User: The target is a PilZ domain-containing protein: MNRLRFLRSPSPAPRPRRFAYPVPWRVDRSAAPHLRLVNDGREPLSGVTVSVAGGSRLRVSGPSSVQPGEAVRASVSGRHPERDTVLVVRWFPPDGREYLWQISL

The starting nanobody, numbered sequentially like the target, is: QVQLVESGGGSVQAGGSLRLSCAASGRTSSIFQMAWFRQAPGKERENVAVIIWVTGSTYYAESVKGRFTISRDNAKNTVYLQMNSLKPEDTAVYYCAASHPPEGGAFRLWELDYWGQGTQVTVSS

Predicted complex (target, then binder):
């Protein structure tokens, strides 16, 4: 133990990430294929963007700064949007960190 | 469970270009993000570029925007960093990194689980 202690690996050793962060979004699918991403958290979210993967097309409207209770609207179209669509939501809470969340429809 | 091997580092004069490659092996089918970081002697590691695998979305540190481009080759499980208009300030060890998606919930961009050993880039005046 004591000999191995003096050989601490210097930086740049990675800092492993072990857990997921809370998601402030509620996905309202009641008007599918039009989705509402509602900020159900307690803080404003800035820089909000949505991107899509798979064979679907995406149209996004709404504020890029989303207050608690406000929503961003996403309309998804394509051959099988309910099966082939992954959305990635990106936002910044007040702590200034950049967060991502992957949603499957 | 993911191994990353960087290549393409070397020495170049200011204004020159280099292209770095990072080949991923092991459990690659569920990689969510891959990124480049760099660390100059005596400085903290800093973000360079990141790509979200499923969407192809890219994000860059301000210091490299317009000069560096991250791209991917899905068939080879490889990402590239094209570095143009290189400056002496770009001299660093460049690291490739990757992560899988977390179990449920959100994750932070630039937080990666797997790291390569790094490749040296030296830009001389």
């Amino acid at each position: 133990m004591n000999r191995l202690r003096f050989l601490r690996s210097p930086s740049p050793a990675p800092r492993p990430r072990r857990f997921a962060y809370p998601v402030p979004w509620r996905v309202d699918r009641s008007a599918a294929p039009h989705l509402r991403l509602v900020n159900d958290g307690r803080e404003p979210l800035s820089g909000v963007t949505v991107s899509v993967a798979g064979g679907s097309r995406l149209r996004v409207s709404g504020p890029s700064s989303v207050q608690p209770g406000e929503a961003v609207r996403a309309s998804v179209s394509g051959r099988h949007p309910e099966r082939d669509t992954v959305l990635v939501v990106r936002w910044f809470p007040p702590d200034g960190r950049e967060y991502l969340w992957q949603i499957s429809l | 469970q993911v191994q990353l091997v960087e290549s393409g580092g070397g020495s170049v004069q200011a204004g020159g270009s280099l292209r770095l490659s990072c080949a991923a092996s092991g459990r690659t089918s569920s990689i969510f993000q891959m990124a480049w970081f760099r660390q100059a002697p005596g400085k903290e590691r800093e973000n360079v570029a990141v790509i979200i695998w499923v969407t192809g979305s890219t994000y860059y540190a301000e210091s490299v925007k317009g000069r560096f481009t991250i791209s991917r080759d899905n068939a080879k499980n490889t990402v590239y960093l094209q570095m143009n208009s290189l400056k002496p300030e770009d001299t660093a060890v460049y690291y490739c990194a990757a992560s899988h998606p977390p179990e449920g919930g959100a994750f932070r961009l630039w937080e990666l689980d797997y790291w390569g050993q790094g490749t040296q880039v030296t830009v001389s005046s």

All structures and binding effects here are predictions from evaluating modelled interfaces, not measurements.

What does L109→F do in the binder's CDR3?

Reply: It is predicted to diminish binding sharply. L109 makes a backbone hydrogen bond with target E98 and rests against E98 and L100. With phenylalanine, no reliable pose emerges, suggesting that the ring fits poorly where leucine sits.

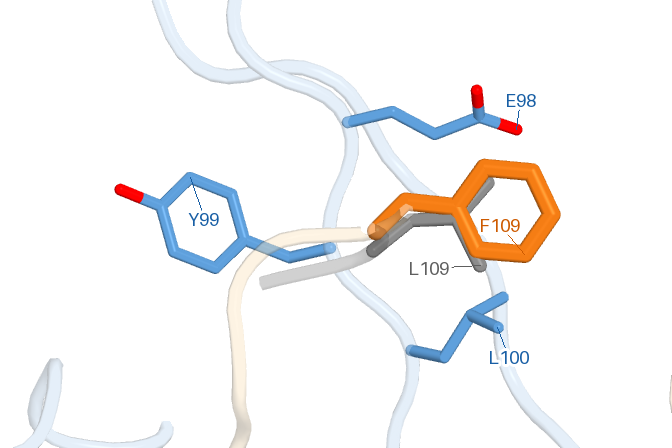
L109→F beside target E98, Y99 and L100, with the old side chain gray, the new one orange and the target's residues blue. These views use one predicted model apiece and draw its polar contacts as dashes; the text follows the consensus of the predictions, so the two can differ.

User: What about V54→Y + T55→V in CDR2?

Reply: The pair is expected to hurt badly. V54 originally touches target A53, and T55 touches target S51 and V88. The variant has no convincing placement, and neither mutation can be blamed alone.

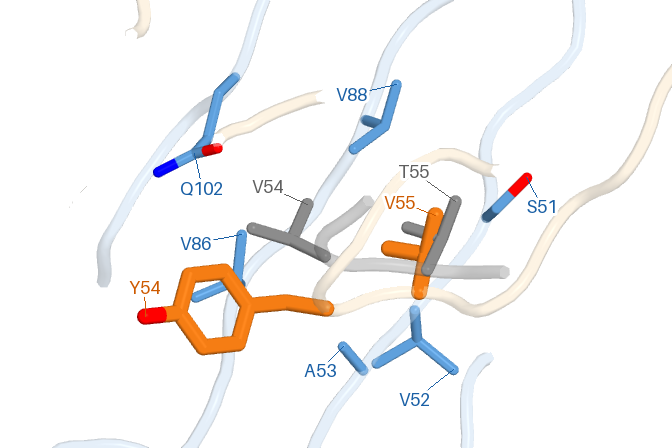
V54→Y + T55→V with target S51, V52, A53, V86, V88 and Q102.

User: And F107→Y in CDR3?

Reply: This variant is predicted to bind far more weakly. F107 pairs its backbone with target L100 and also leans on that residue. Adding a hydroxyl leaves the pose uncertain, perhaps because a polar tip on a large ring suits this spot poorly.

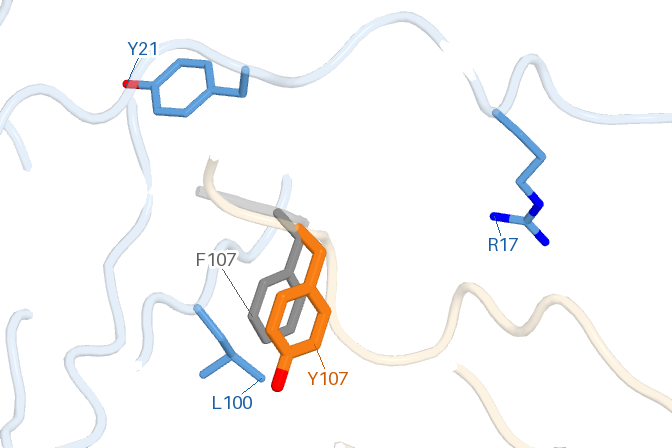
F107→Y with target R17, Y21 and L100.

User: How does F107→V fare?

Reply: It is expected to enhance affinity, and the variant becomes the incumbent. Valine keeps the backbone bond and packing with target L100, though binder V54 loses touch with target A53. The contacts don't explain the gain, but valine's preference for an extended backbone may help it pair with the target strand.

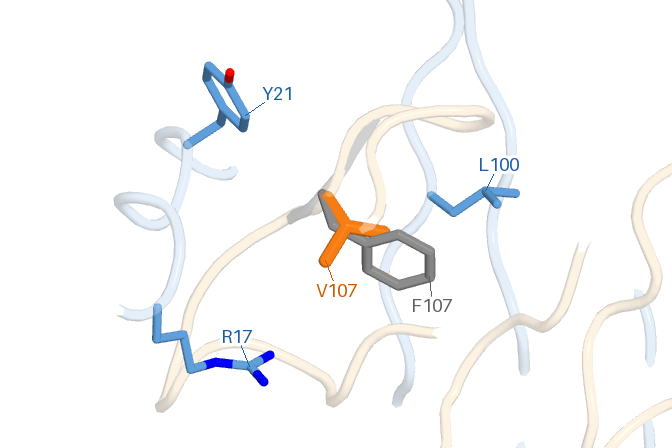
F107→V with target R17, Y21 and L100.

User: What happens with L109→G on that incumbent?

Reply: Predicted binding becomes much weaker. No dependable pose remains to preserve the contacts with target E98 and L100. Glycine removes the side chain and loosens the backbone, so, taken with the phenylalanine result, the site seems to need leucine's size and shape.

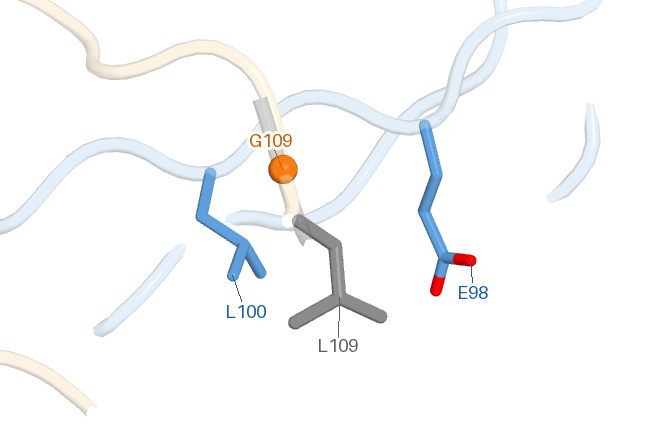
L109→G laid onto the earlier design's pose, with target E98 and L100.

User: What does T55→I do?

Reply: It is predicted to boost binding and is carried forward. Isoleucine meets the same target residues as threonine, S51 and V88. Replacing the hydroxyl with a larger hydrocarbon group plausibly covers the nonpolar V88 better.

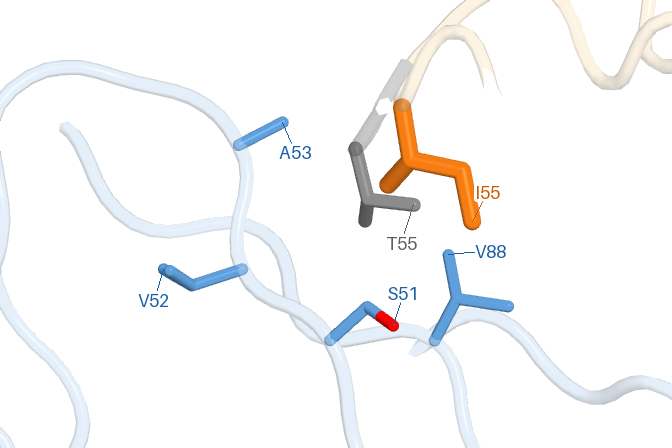
T55→I with target S51, V52, A53 and V88.

User: And I52→R + D113→S?

Reply: Together they are expected to reduce affinity greatly. In CDR2, I52 lies against target L100, while D113 in CDR3 only grazes target R18. The variant cannot be placed with confidence. A charge beside the hydrophobic L100 is a plausible cause, but this step doesn't separate the mutations.

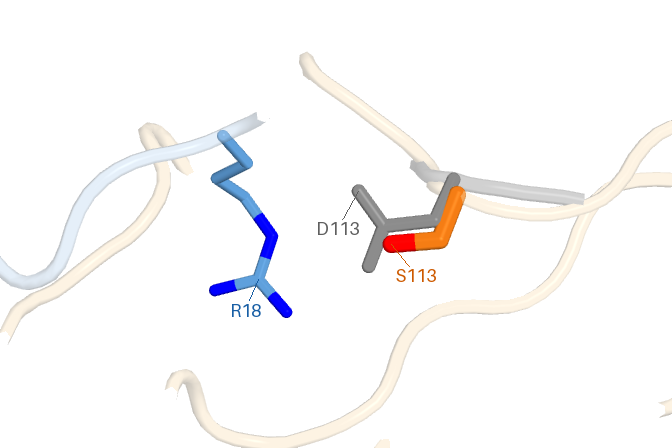
D113→S laid onto the earlier design's pose, with target R18.

User: How about P101→K in CDR3?

Reply: This design is predicted to bind more tightly and takes over as incumbent. Proline has no consistent target contact, whereas lysine reaches target Q102, and the pose shifts. The gain could come from that contact or from freeing the loop of proline's constraint.

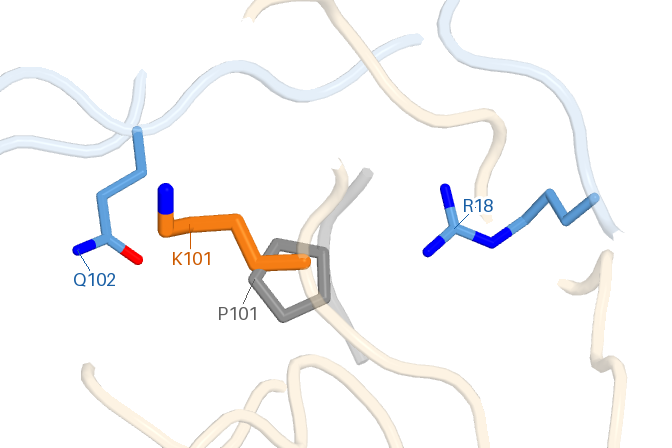
P101→K with target R18 and Q102.

User: What does V107→Y do in this setting?

Reply: It is expected to hurt, so valine stays. Tyrosine retains the backbone bond and packing with target L100, but F32 in the binder's CDR1 loses its own contact with L100. The bulky, polar-tipped ring may disturb how the binder gathers around that leucine.

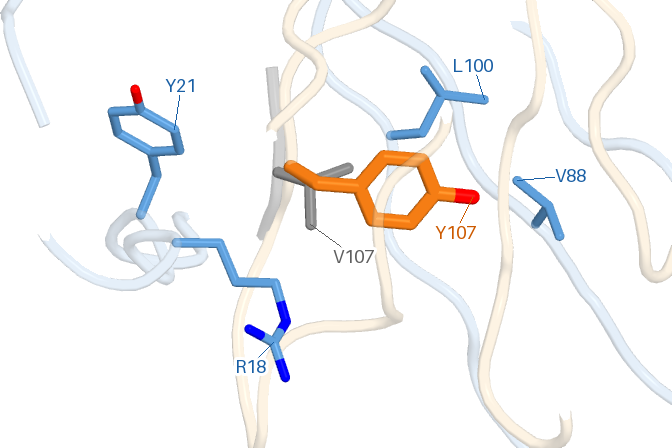
V107→Y with target R18, Y21, V88 and L100.

User: And P102→Q in CDR3?

Reply: Predicted binding is essentially unchanged, and the incumbent stands. Either residue rests on target A20, so that contact apparently doesn't require proline's ring.

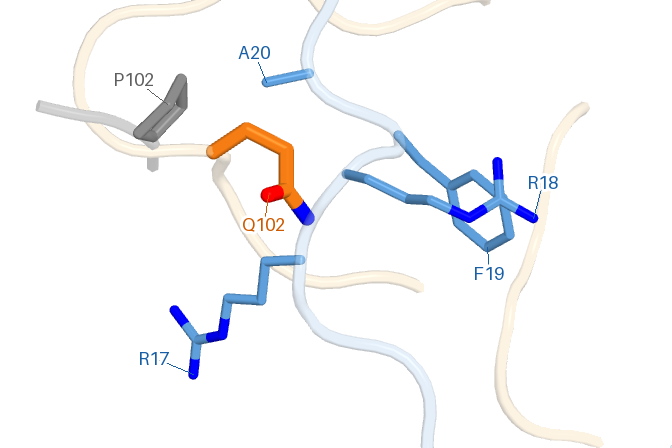
P102→Q with target R17, R18, F19 and A20.

User: What about Y59→L in CDR2?

Reply: It is expected to make little difference and is not kept. Tyrosine lies against target R90, while leucine only brushes R90 and E98. The aromatic contact seems to contribute little.

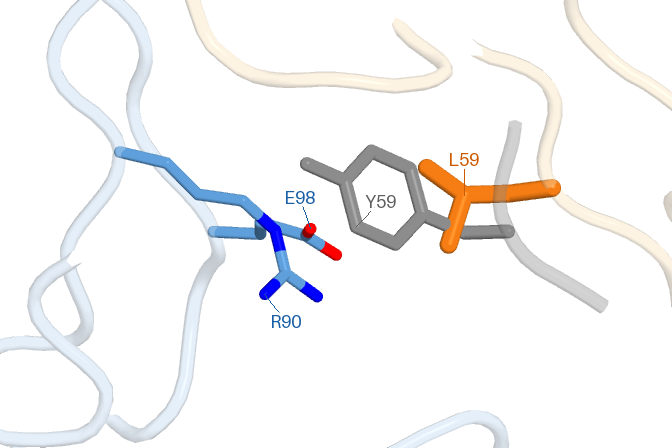
Y59→L with target R90 and E98.

User: How does F32→I + Y59→K fare?

Reply: The pair is predicted to boost binding, and both mutations join the incumbent. I32 keeps phenylalanine's contact with target L100. K59 trades packing on target R90 for a salt bridge with target E98, although it sits near R90's like charge.

Elsewhere, binder I52 gains contact with target R90, binder V54 moves from target V86 to A53, and binder R27 approaches the similarly charged target R18. Binder A106 stops packing against target Y21. The salt bridge is an appealing explanation, but neither mutation is tested alone.

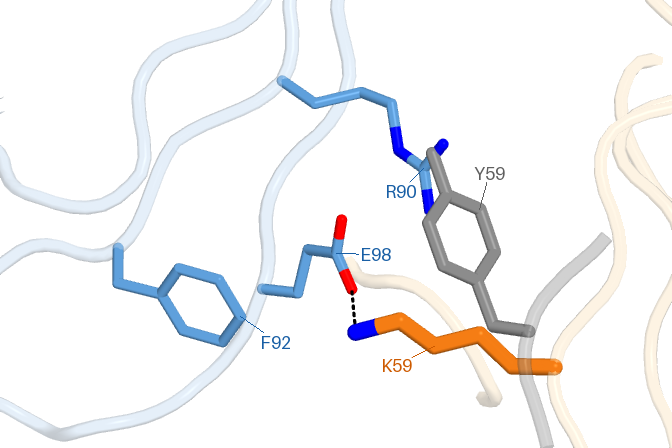
Y59→K with target R90, F92 and E98.

User: What about I32→V + A106→F?

Reply: This step is expected to reduce affinity severely. In the incumbent, I32 touches target L100, while A106 in CDR3 bonds to the backbone of target Y21 and nestles against target W91. The variant finds no trustworthy pose. Crowding at 106, thinner packing at 32 or both could be responsible.

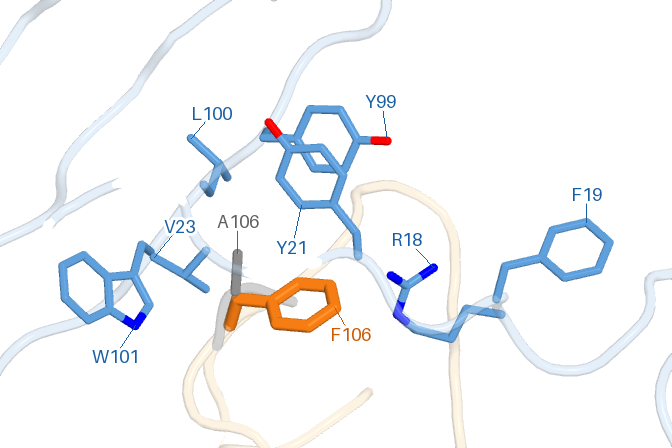
A106→F with target R18, F19, Y21, V23, Y99, L100 and W101.

User: And E111→D in CDR3?

Reply: Predicted affinity holds about level, so glutamate stays. E111 hydrogen-bonds to target Y21 and lies against it, whereas the shorter aspartate scarcely reaches it. Binder R108 also loses a salt bridge with target D95, while binder R27 no longer sits near target R18. These contacts may be minor, or reduced repulsion may offset the losses.

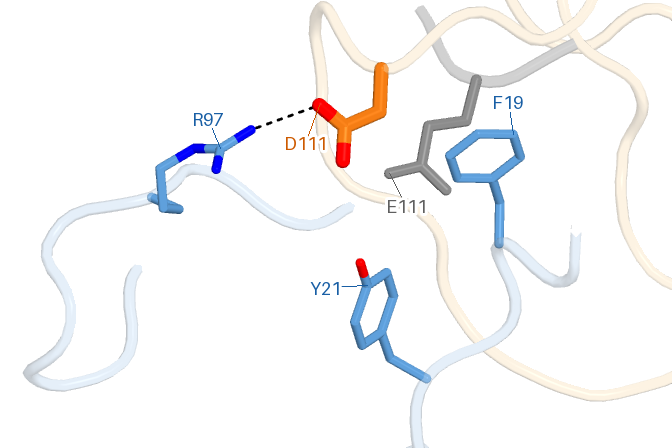
E111→D with target F19, Y21 and R97.

User: What does A106→L do?

Reply: The variant is predicted to bind much more weakly. Leucine touches target Y21, V23, W91, Y99 and W101, but alanine's backbone bond to Y21 disappears and the pose shifts. Binder G104 and G105 gain hydrogen bonds to target W101 and Q102, respectively. Meanwhile, binder P102 leaves target A20, and binder R108 loses its hydrogen bond to target Y21. The larger side chain seems to push the loop out of an alignment that matters more than the added packing.

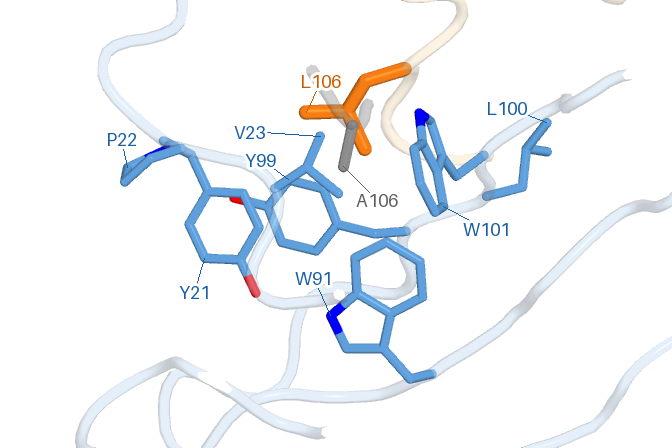
A106→L with target Y21, P22, V23, W91, Y99, L100 and W101.

User: How about A106→M?

Reply: It is also predicted to diminish binding steeply. Where alanine fits against target Y21 and W91, methionine yields no credible pose. Even a flexible side chain appears too large here.

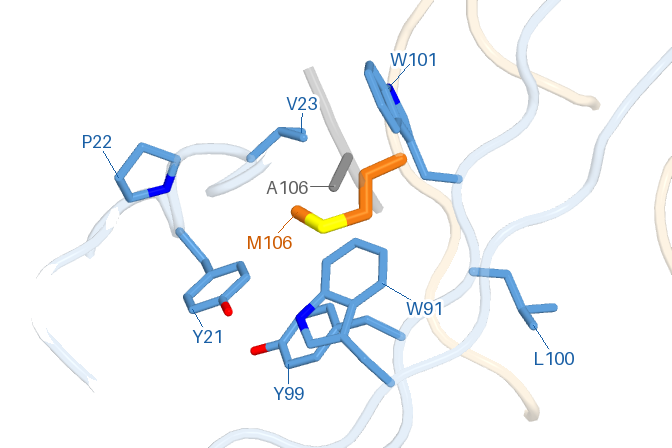
A106→M with target Y21, P22, V23, W91, Y99, L100 and W101.

User: And V107→I?

Reply: It is expected neither to help nor to hurt, and valine remains. Isoleucine preserves the backbone bond and packing with target L100. Binder L109 loses its contact with L100, and binder R27 moves out of range of target R18. Both beta-branched residues seem to suit this strand pairing.

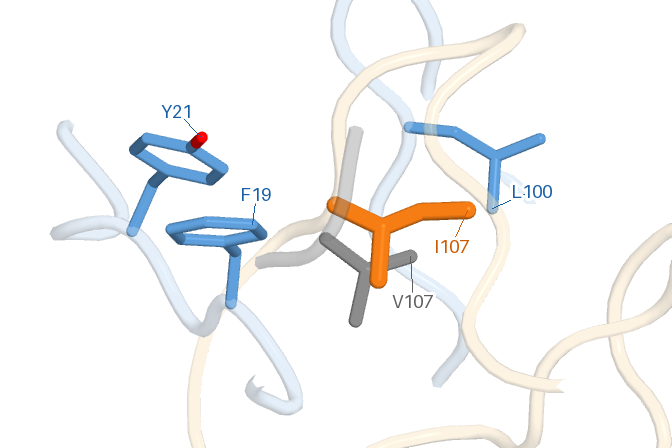
V107→I with target F19, Y21 and L100.

User: What does Y114→L do in CDR3?

Reply: Predicted binding stays about the same, so it is not adopted. Leucine gives up tyrosine's contact with target P16 and finds no lasting replacement. Binder D113 picks up target F19, and binder R27 again parts from target R18. The P16 contact looks dispensable.

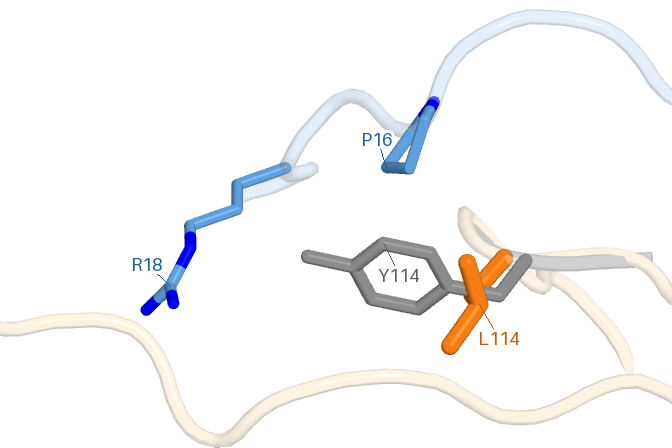
Y114→L with target P16 and R18.

User: Which design comes out best overall?

Reply: The incumbent carrying F32→I + T55→I + Y59→K + P101→K + F107→V. It is predicted to bind far more tightly than the starting nanobody, and its interface is modelled with confidence.

Its sequence is: QVQLVESGGGSVQAGGSLRLSCAASGRTSSIIQMAWFRQAPGKERENVAVIIWVIGSTKYAESVKGRFTISRDNAKNTVYLQMNSLKPEDTAVYYCAASHKPEGGAVRLWELDYWGQGTQVTVSS

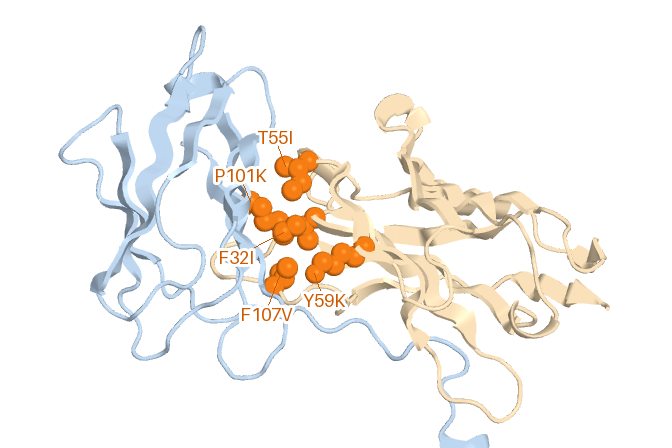
The final complex, with the target pale blue, the binder pale orange and the side chains that differ from the start as orange spheres.

User: What does this target want from a binder?

Reply: The predictions favor a CDR3 whose backbone at 106, 107 and 109 pairs with target Y21, L100 and E98, respectively. That arrangement does best with a small alanine at 106, valine or isoleucine at 107, and leucine at 109.

Around it, they favor aliphatic side chains: binder I32 and I52 against target L100, and binder I55 against target S51 and V88. Lysine suits binder position 101, near target Q102. It may also suit 59, opposite target E98, though that gain appears only together with I32. Binder positions 102, 111 and 114 tolerate the substitutions tried.

The predictions argue against bulk at 106, tyrosine at 107, and glycine or phenylalanine at 109. Arginine at 52 and tyrosine at 54 are suspect, but only from paired mutations. Above all, they favor preserving the loop's backbone pairing over adding side-chain contacts.